# A minibinder against cobyrinic acid A,C-diamide synthase

The binder covers a surface made of an exposed strand edge near the target's N-terminus, a largely hydrophobic face of its C-terminal helices, and a neighboring short helix and loops. The target is cobyrinic acid A,C-diamide synthase from Enterobacteriaceae, possibly just one domain of it. All structures and binding effects here are computed, not measured.

Target sequence: MAIYAECGGLMYLGSTLEDSGGEIHQMANIIPGHSKMGKRLTRFGYCEAQAMQPTLLAVPGEIVRGHEFHYSDFIPETPAVMACRKVRDGRVLQEWAGGWQTGNTFASYLHVHFAQRPEMLQHWLAAARRVL

Starting minibinder, 93 residues: MSFYLIQSYFEDGKFKAKVSYFDKKLKLISEIKDGSSDNPFDAFKKVAKIVGSGDLYYISLFDGDVKAENYKDYYKIYPKKLKSLIELLKKLQ

In silico complex, binder last:
């Protein structure tokens, strides 16, 4: 079994969610961390995520591309596995740590562009074949 | 490999969740859309009972705010992204 989750999927797999009304919801508790709805757009647009260790979608050094669009924040309890950056015209405009995993579960805010690098699907399939 | 696709979408002013199950040959077997709600997590919870054992899971939910202008383009392109994903998975299995 191999799980890929994006955006609200990360928040669902987390430990808790604080909604916009301030109510705390228990979540799936697969990716340790706590999400909170904010009032402002946190990050939006195309970005690159470089794997810093073996991940569900990429070996170390490989770049995963996609976009983020979210008003929430995720406060992780484990180190991120991706070095993320927003790049425009060959320049790095912003950098952050993102992407979290537990076993064969990978979750992030990144909406991955799978067609851009089909090799990511081969990694995902290989991980599913190795499980239980 | 069998595959569960779980996604939220926005229709008629409400969030809904869709669960699609593809068999080991990646043929679509069932698709259930339900869980009308004011947020995508409640929509997902209402349909989560039908998610069973599978090899691959893709979970794509909104983070709860779809009023932003940028989500309009997402609704137009997202179905095409999923069709491409299934086609690629079929080629690679």
């Amino acid at each position: 079994m191999a799980i890929y989750a994006e955006c609200g999927g990360l928040m669902y797999l987390g430990s808790t969610l604080e909604d916009s009304g301030g109510e705390i919801h228990q979540m799936a508790n697969i990716i340790p961390g706590h999400s909170k709805m904010g009032k402002r757009l946190t990050r939006f647009g195309y970005c690159e995520a470089q794997a810093m260790q073996p991940t569900l979608l990429a070996v170390p050094g490989e770049i995963v591309r996609g976009h983020e669009f979210h008003y929430s924040d995720f406060i992780p309890e484990t180190p991120a596995v991706m070095a993320c950056r927003k790049v425009r015209d060959g320049r790095v405009l912003q950098e952050w740590a993102g992407g979290w995993q537990t076993g064969n579960t990978f979750a992030s805010y990144l909406h991955v562009h799978f067609a851009q690098r089909p090799e990511m699907l081969q990694h995902w399939l290989a991980a599913a074949r190795r499980v239980l | 490999m069998s595959f569960y696709l779980i996604q939220s979408y926005f229709e008629d002013g409400k969030f809904k969740a869709k669960v699609s199950y593809f068999d080991k040959k990646l043929k679509l077997i069932s698709e259930i859309k339900d869980g009308s709600s004011d947020n995508p997590f409640d929509a997902f919870k209402k349909v989560a009972k039908i998610v069973g054992s599978g090899d691959l899971y893709y979970i794509s939910l909104f983070d709860g705010d779809v009023k932003a202008e940028n989500y309009k383009d997402y609704y137009k392109i997202y179905p095409k992204k999923l069709k491409s994903l299934i086609e690629l998975l079929k080629k690679l299995q």

The binder's fourth strand pairs with the target's edge through backbone hydrogen bonds to Ala2, Tyr4 and Glu6. Its second helix lies against target Phe114, Leu121 and Leu125, and its first helix against target Tyr12. Each candidate adds one mutation to the working design, the best so far, and is compared with it.

## The strand pairing and nearby loops

G54P changes the loop leading into the binder's fourth strand, where Gly54 only grazes target Met1. The predicted effect on binding is unfavorable. Pro54 comes no more firmly into contact. Elsewhere, binder Lys81 gains contact with target Phe114 while binder Tyr58 loses it. Proline restricts the backbone, so this loop may need glycine's freedom to position the strand.

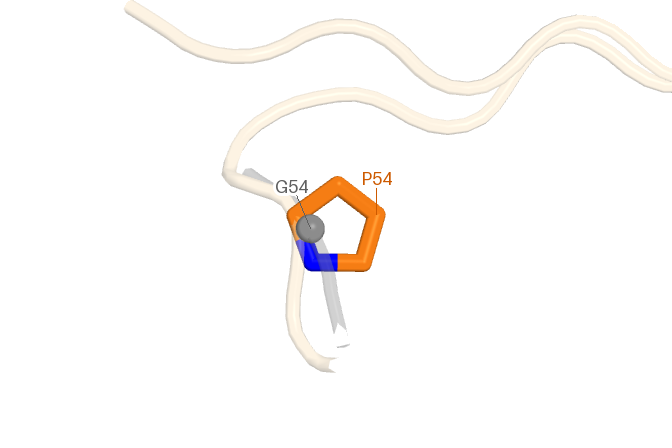
G54P, with no target residue near enough to draw; close-ups show the old side chain in gray, the new one in orange and target residues in blue. Each close-up shows one of several predicted models, with close polar atoms joined by dashes; the description keeps to bonds found in a majority of the models.

Next comes Y57L, in the pairing strand. Binder Tyr57 rests against target Met1 and Ile3, and its backbone hydrogen-bonds to Ala2 and Tyr4. The mutation is predicted to hurt binding. Leu57 keeps all these partners, and binder Tyr78 and Lys81 add contacts with target His111 and Phe114, respectively. The contacts do not explain the loss, though leucine may cover the patch less well than a flat ring.

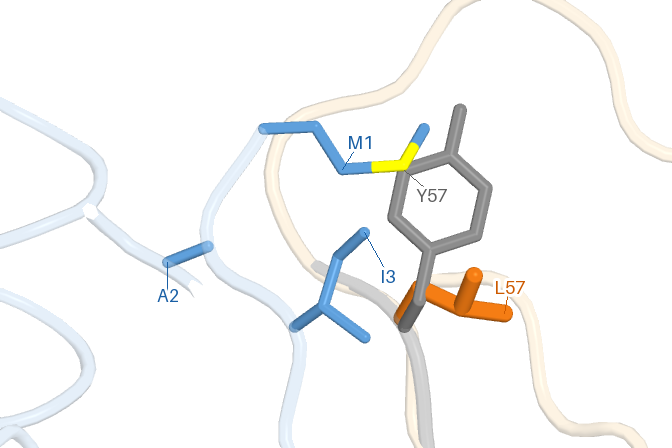
Y57L beside target Met1, Ala2 and Ile3.

Y57R puts a long, charged side chain in place of the same tyrosine over target Met1 and Ile3. Applied to this binder, it is predicted to be detrimental. Arg57 retains the side-chain contacts and backbone pairing. Its flexible chain and charged tip are plausibly a poorer match than an aromatic ring for these nonpolar neighbors.

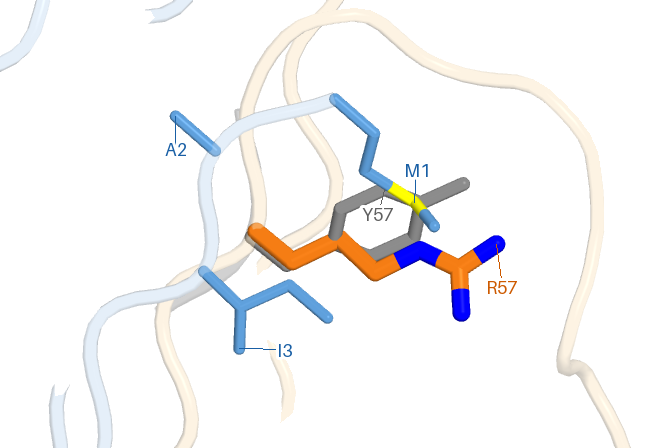
Y57R with target Met1, Ala2 and Ile3.

L56V shortens the adjacent strand residue, whose leucine reaches target Trp124 and Leu125. The computed effect is unfavorable for binding. Val56 touches only Trp124. Binder Leu88 gains target Phe114, but along the strand, binder Ile59 and Ser60 lose their packing against target Ile3 and Glu6. Valine seems too short to fill this space, and the strand may settle differently as a result.

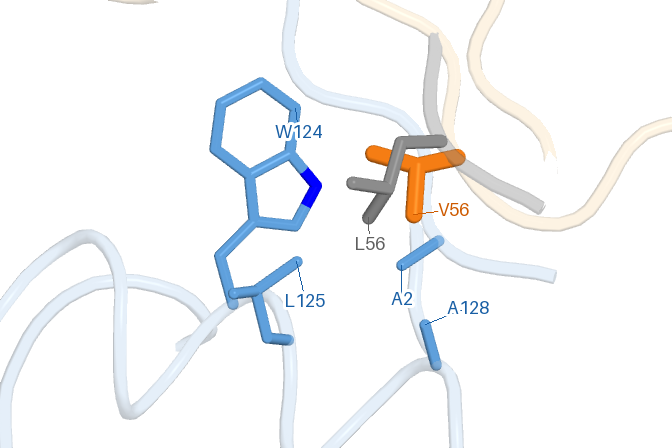
L56V among target Ala2, Trp124, Leu125 and Ala128.

D65E lengthens an acidic residue in the loop after the strand, where Asp65 has no consistent contact with the target. The predicted effect is that binding gets neither stronger nor weaker. Glu65 hydrogen-bonds to target Ser20, while binder Tyr71 loses its packing against target Phe69. A peripheral hydrogen bond competes with water and may be worth little. The working design keeps Asp65.

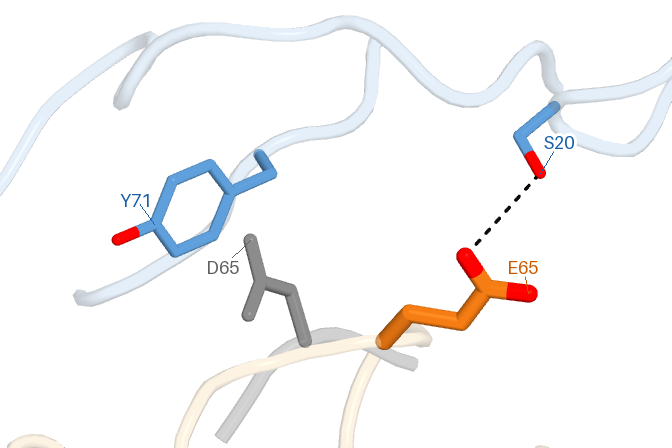
D65E near target Ser20 and Tyr71.

## Around target Trp124 and Met1

F3L lies in the binder's first strand, where Phe3 leans against target Trp124. Incorporating it is predicted to boost affinity. Leu3 only brushes Trp124 and no new contact appears, so added contact cannot explain the gain. The smaller side chain may relieve crowding near the tryptophan or fit the binder's own core better. F3L joins the working design.

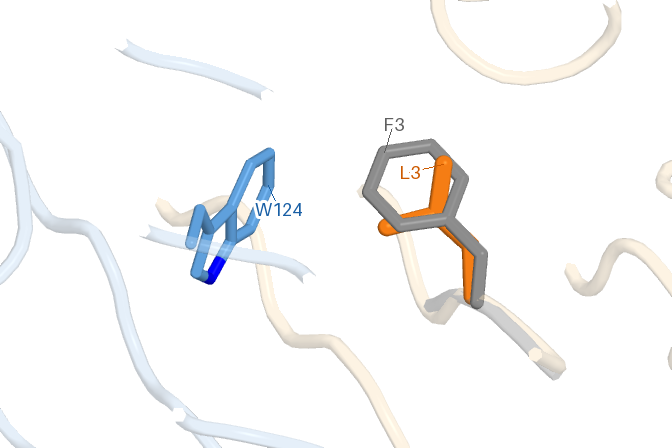
F3L next to target Trp124.

Y57I places a beta-branched residue where binder Tyr57 covers target Met1 and Ile3. Against this target, the prediction is unfavorable. Ile57 preserves those contacts and the backbone bonds to Ala2 and Tyr4. Isoleucine is hydrophobic and generally suits strands, which suggests that those qualities cannot make up for the ring's shape.

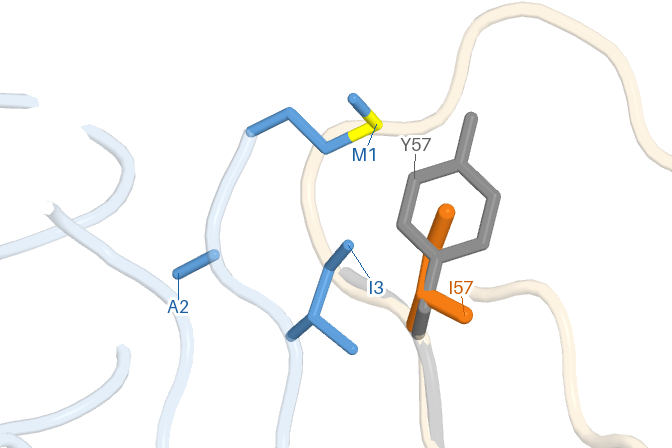
Y57I alongside target Met1, Ala2 and Ile3.

Consider G54P again, now with Leu3 in place and Gly54 still just skimming target Met1. It is predicted to hurt binding. This time Pro54 sits against Met1 and binder Leu56 picks up target Leu125, but binder Tyr58 again loses target Phe114. The recurrence supports the idea that a constrained loop disturbs the strand that follows.

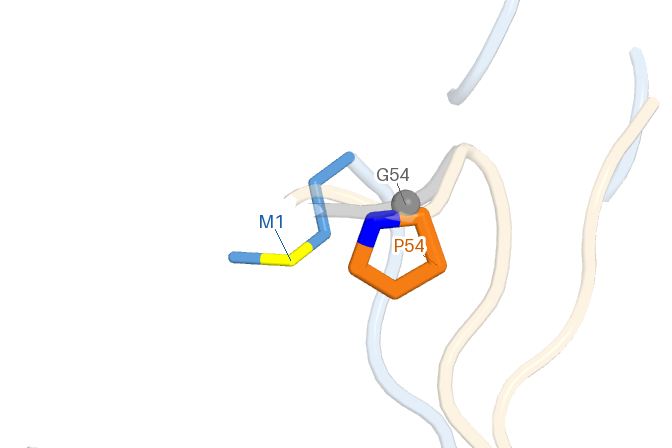
G54P beside target Met1.

## The helical face and the adjoining strand

L85F enlarges a residue in the binder's second helix, where Leu85 contacts target Phe114 and Leu121. In this binder it is predicted to be neutral. Phe85 keeps those partners and also reaches Trp124. Binder Leu56, Lys81 and Leu88 gain target Leu125, His111 and Phe114, respectively. The site appears to have room for a ring, but the added contacts bring no clear benefit, and Leu85 stays.

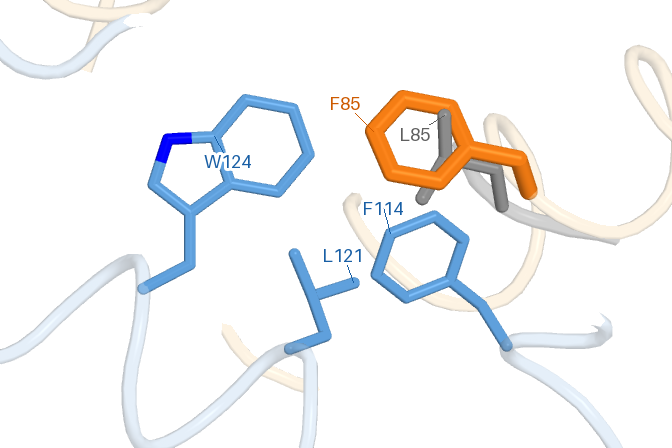
L85F among target Phe114, Leu121 and Trp124.

Y57F removes only the hydroxyl from the binder tyrosine lying over target Met1 and Ile3. The computed effect on binding is neutral. Phe57 keeps the same contacts and pairing, and binder Tyr74 gains target His67. Since leucine, isoleucine and arginine all fare worse, the ring is probably what matters, with the hydroxyl dispensable. The working design retains Tyr57.

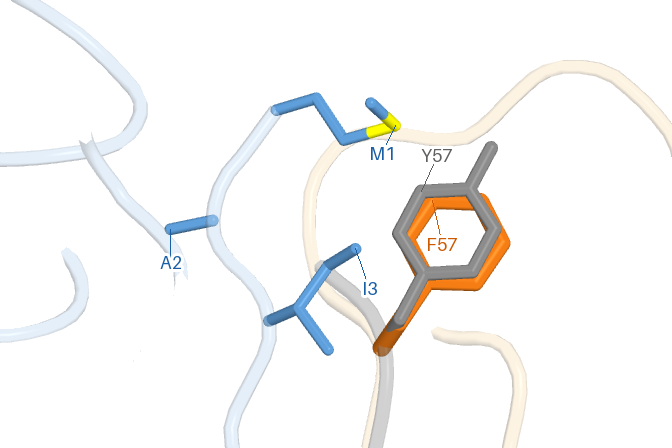
Y57F with target Met1, Ala2 and Ile3.

L89F sits a helical turn beyond binder Leu85, where Leu89 nestles against target Leu121 and Leu125. The predicted effect is weaker binding. Phe89 keeps these contacts and adds Trp124, and binder Leu56 gains target Leu125. The extra contacts give no account of the decline. This spot may fit leucine closely enough that a rigid, larger ring causes strain.

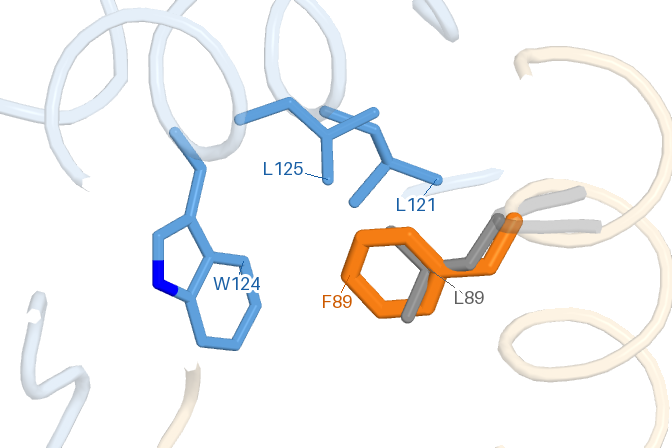
L89F against target Leu121, Trp124 and Leu125.

M1D changes the binder's own first residue, a methionine lying along target Leu125, Ala128 and Arg129. Incorporating it is expected to reduce affinity. Asp1 forms a salt bridge with Arg129 and still touches Leu125, but gives up Ala128, which binder Leu56 now contacts. An exposed salt bridge apparently does not repay the loss of methionine's nonpolar cover.

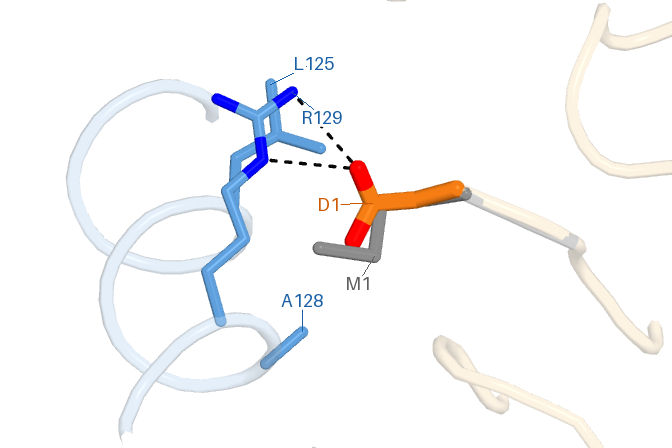
M1D near target Leu125, Ala128 and Arg129.

L89E introduces a charge where binder Leu89 meets target Leu121 and Leu125. The prediction is strongly unfavorable. Glu89 holds no lasting contact with the target. Although binder Leu56 gains target Leu125, the helix loses other interactions: binder Lys81 no longer hydrogen-bonds to the backbone of target Val112, and binder Leu85 and Leu92 lose target Phe114 and Gln122. Burying a carboxylate among leucines is costly, which probably loosens the helix from this face.

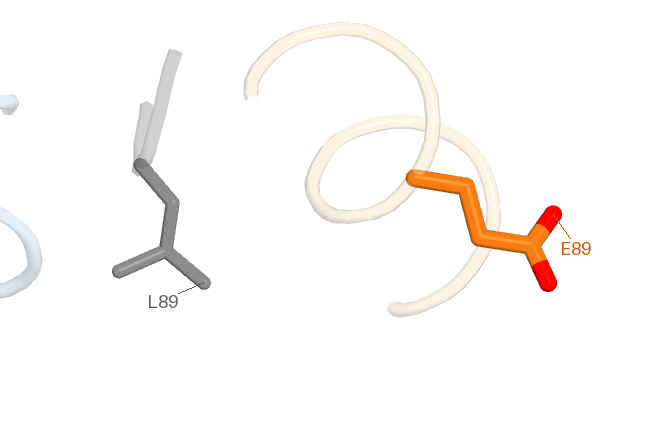
L89E, with the old binder overlaid on the new pose and no target residue near enough to draw.

Now take Y58N, in the pairing strand. Binder Tyr58 contacts target Tyr4, Glu6, Phe114 and Trp124, and hydrogen-bonds to Glu6. The mutation is predicted to hurt binding. Asn58 still touches Tyr4 and Trp124 and hydrogen-bonds to the Tyr4 backbone, but reaches neither Glu6 nor Phe114. Tyrosine likely suits this site because it offers both a ring for the aromatic cluster and a hydroxyl for the acid.

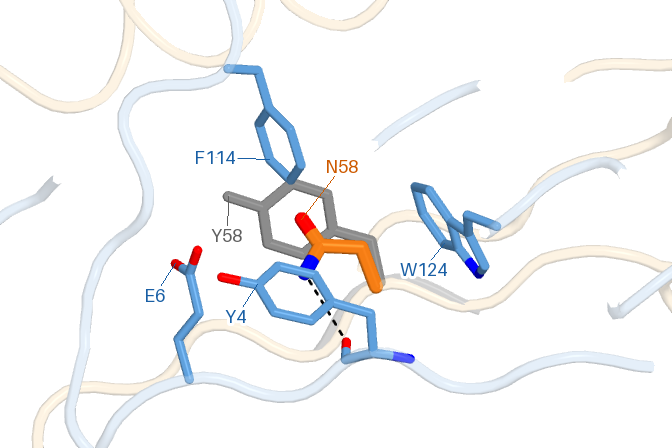
Y58N among target Tyr4, Glu6, Phe114 and Trp124.

Y57V sets a small branched side chain in place of binder Tyr57, over target Met1 and Ile3. Applied here, it is predicted to be detrimental to binding. Val57 has the same partners and backbone bonds, so these again do not account for the result. It fits the inferred preference for a broad aromatic surface, as only phenylalanine matches tyrosine among the replacements.

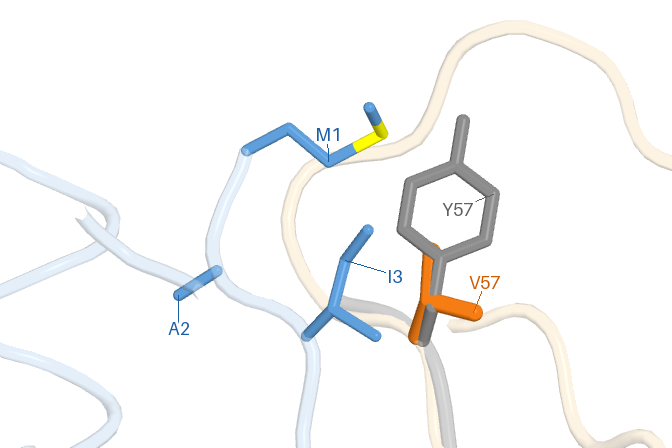
Y57V beside target Met1, Ala2 and Ile3.

L89D substitutes a short acid for the binder leucine between target Leu121 and Leu125. The computed effect is highly unfavorable for binding. Asp89 scarcely reaches either leucine, and new contacts from binder Leu56 to target Leu125 and binder Tyr74 to target Phe69 do not compensate. As with glutamate, lost hydrophobic packing and a poorly placed charge are the probable causes. Aspartate also tends to destabilize helices.

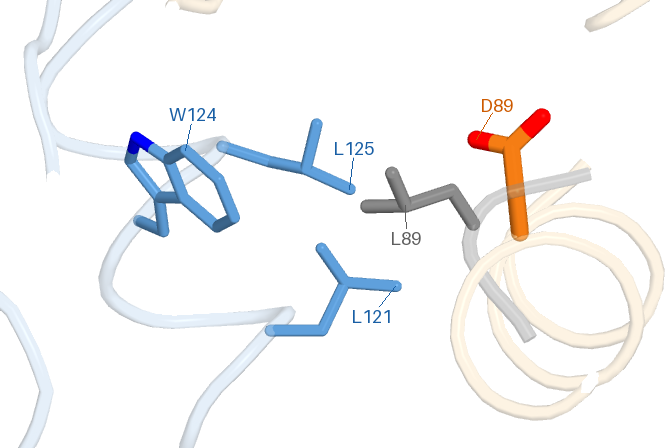
L89D with target Leu121, Trp124 and Leu125.

## Helix positions at the interface margin

A68L enlarges a residue at the start of the binder's second helix, where Ala68 makes no regular target contact. The predicted effect is stronger binding. Leu68 also stays clear of the target. Elsewhere, binder Asn39 and Phe41 gain contact with target Met37, while binder Asp63 loses target Met11. The benefit seems indirect, perhaps through internal packing that adjusts how the binder sits. A68L is carried into the working design.

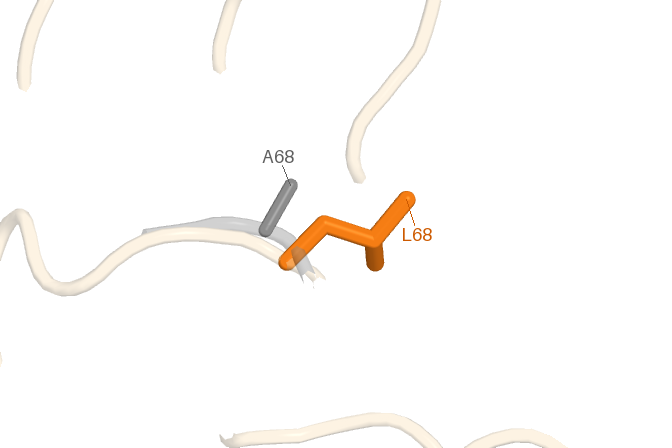
A68L, with no target residue near enough to draw.

A48K adds a long, charged side chain to the binder's first helix, where Ala48 has no stable contact with the target. Incorporating it is predicted to reduce affinity. Lys48 only grazes target Tyr12. Binder Tyr78 gains a hydrogen bond to target His111, but binder Asn39 loses target Met37. The lysine finds no acidic partner on the target, and its bulk may nudge the helix out of position.

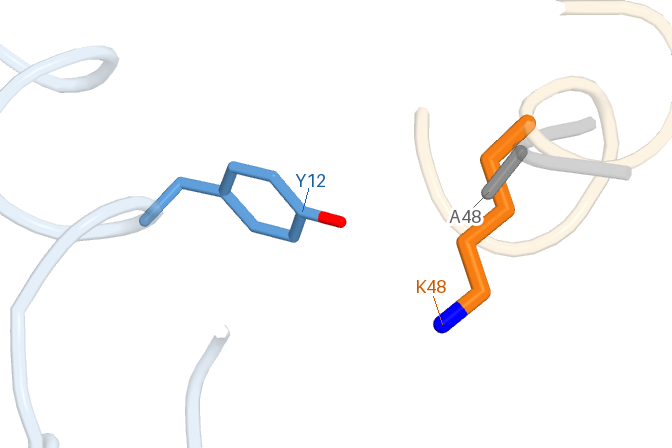
A48K near target Tyr12.

## What this surface asks of a binder

The best design carries F3L and A68L. It is predicted to bind better than the starting design, and its interface is modelled with confidence.

Final sequence: MSLYLIQSYFEDGKFKAKVSYFDKKLKLISEIKDGSSDNPFDAFKKVAKIVGSGDLYYISLFDGDVKLENYKDYYKIYPKKLKSLIELLKKLQ

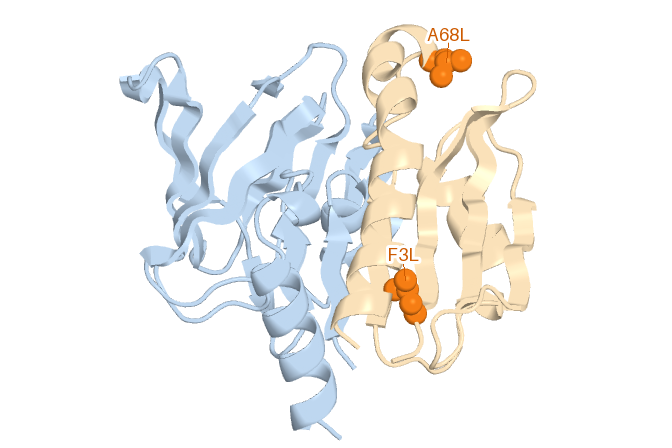
The whole final complex, with the target in pale blue, the binder in pale orange and the side chains that differ from the start as orange spheres.

The predictions favor a strand, binder residues 55 to 61, whose backbone pairs with target Ala2, Tyr4, Glu6 and Gly8. Glycine is preferred to proline just before it, at 54. Along it, they favor leucine over valine at 56 against target Trp124, an aromatic ring at 57 over target Met1 and Ile3, and tyrosine at 58 linking target Glu6 with the nearby aromatics.

On the target's helical face, the predictions favor nonpolar cover. Binder position 89 is the most sensitive tested, with leucine preferred to phenylalanine and far preferred to either acid. Position 85 accepts leucine or phenylalanine, and methionine beats aspartate at position 1. Binder Phe41 near target Tyr12, Asp63 bonding to target Tyr71 and Ser72, and Lys81 forming a salt bridge with target Glu6 also feature in the final interface, though no mutation tests them.

At the margins, the predictions favor leucine at binder positions 3 and 68, despite little or no target contact, and alanine over lysine at 48. They argue against placing acids on the hydrophobic face, stiffening the strand's entry loop, or assuming that an extra contact, hydrogen bond or salt bridge will strengthen predicted binding by itself.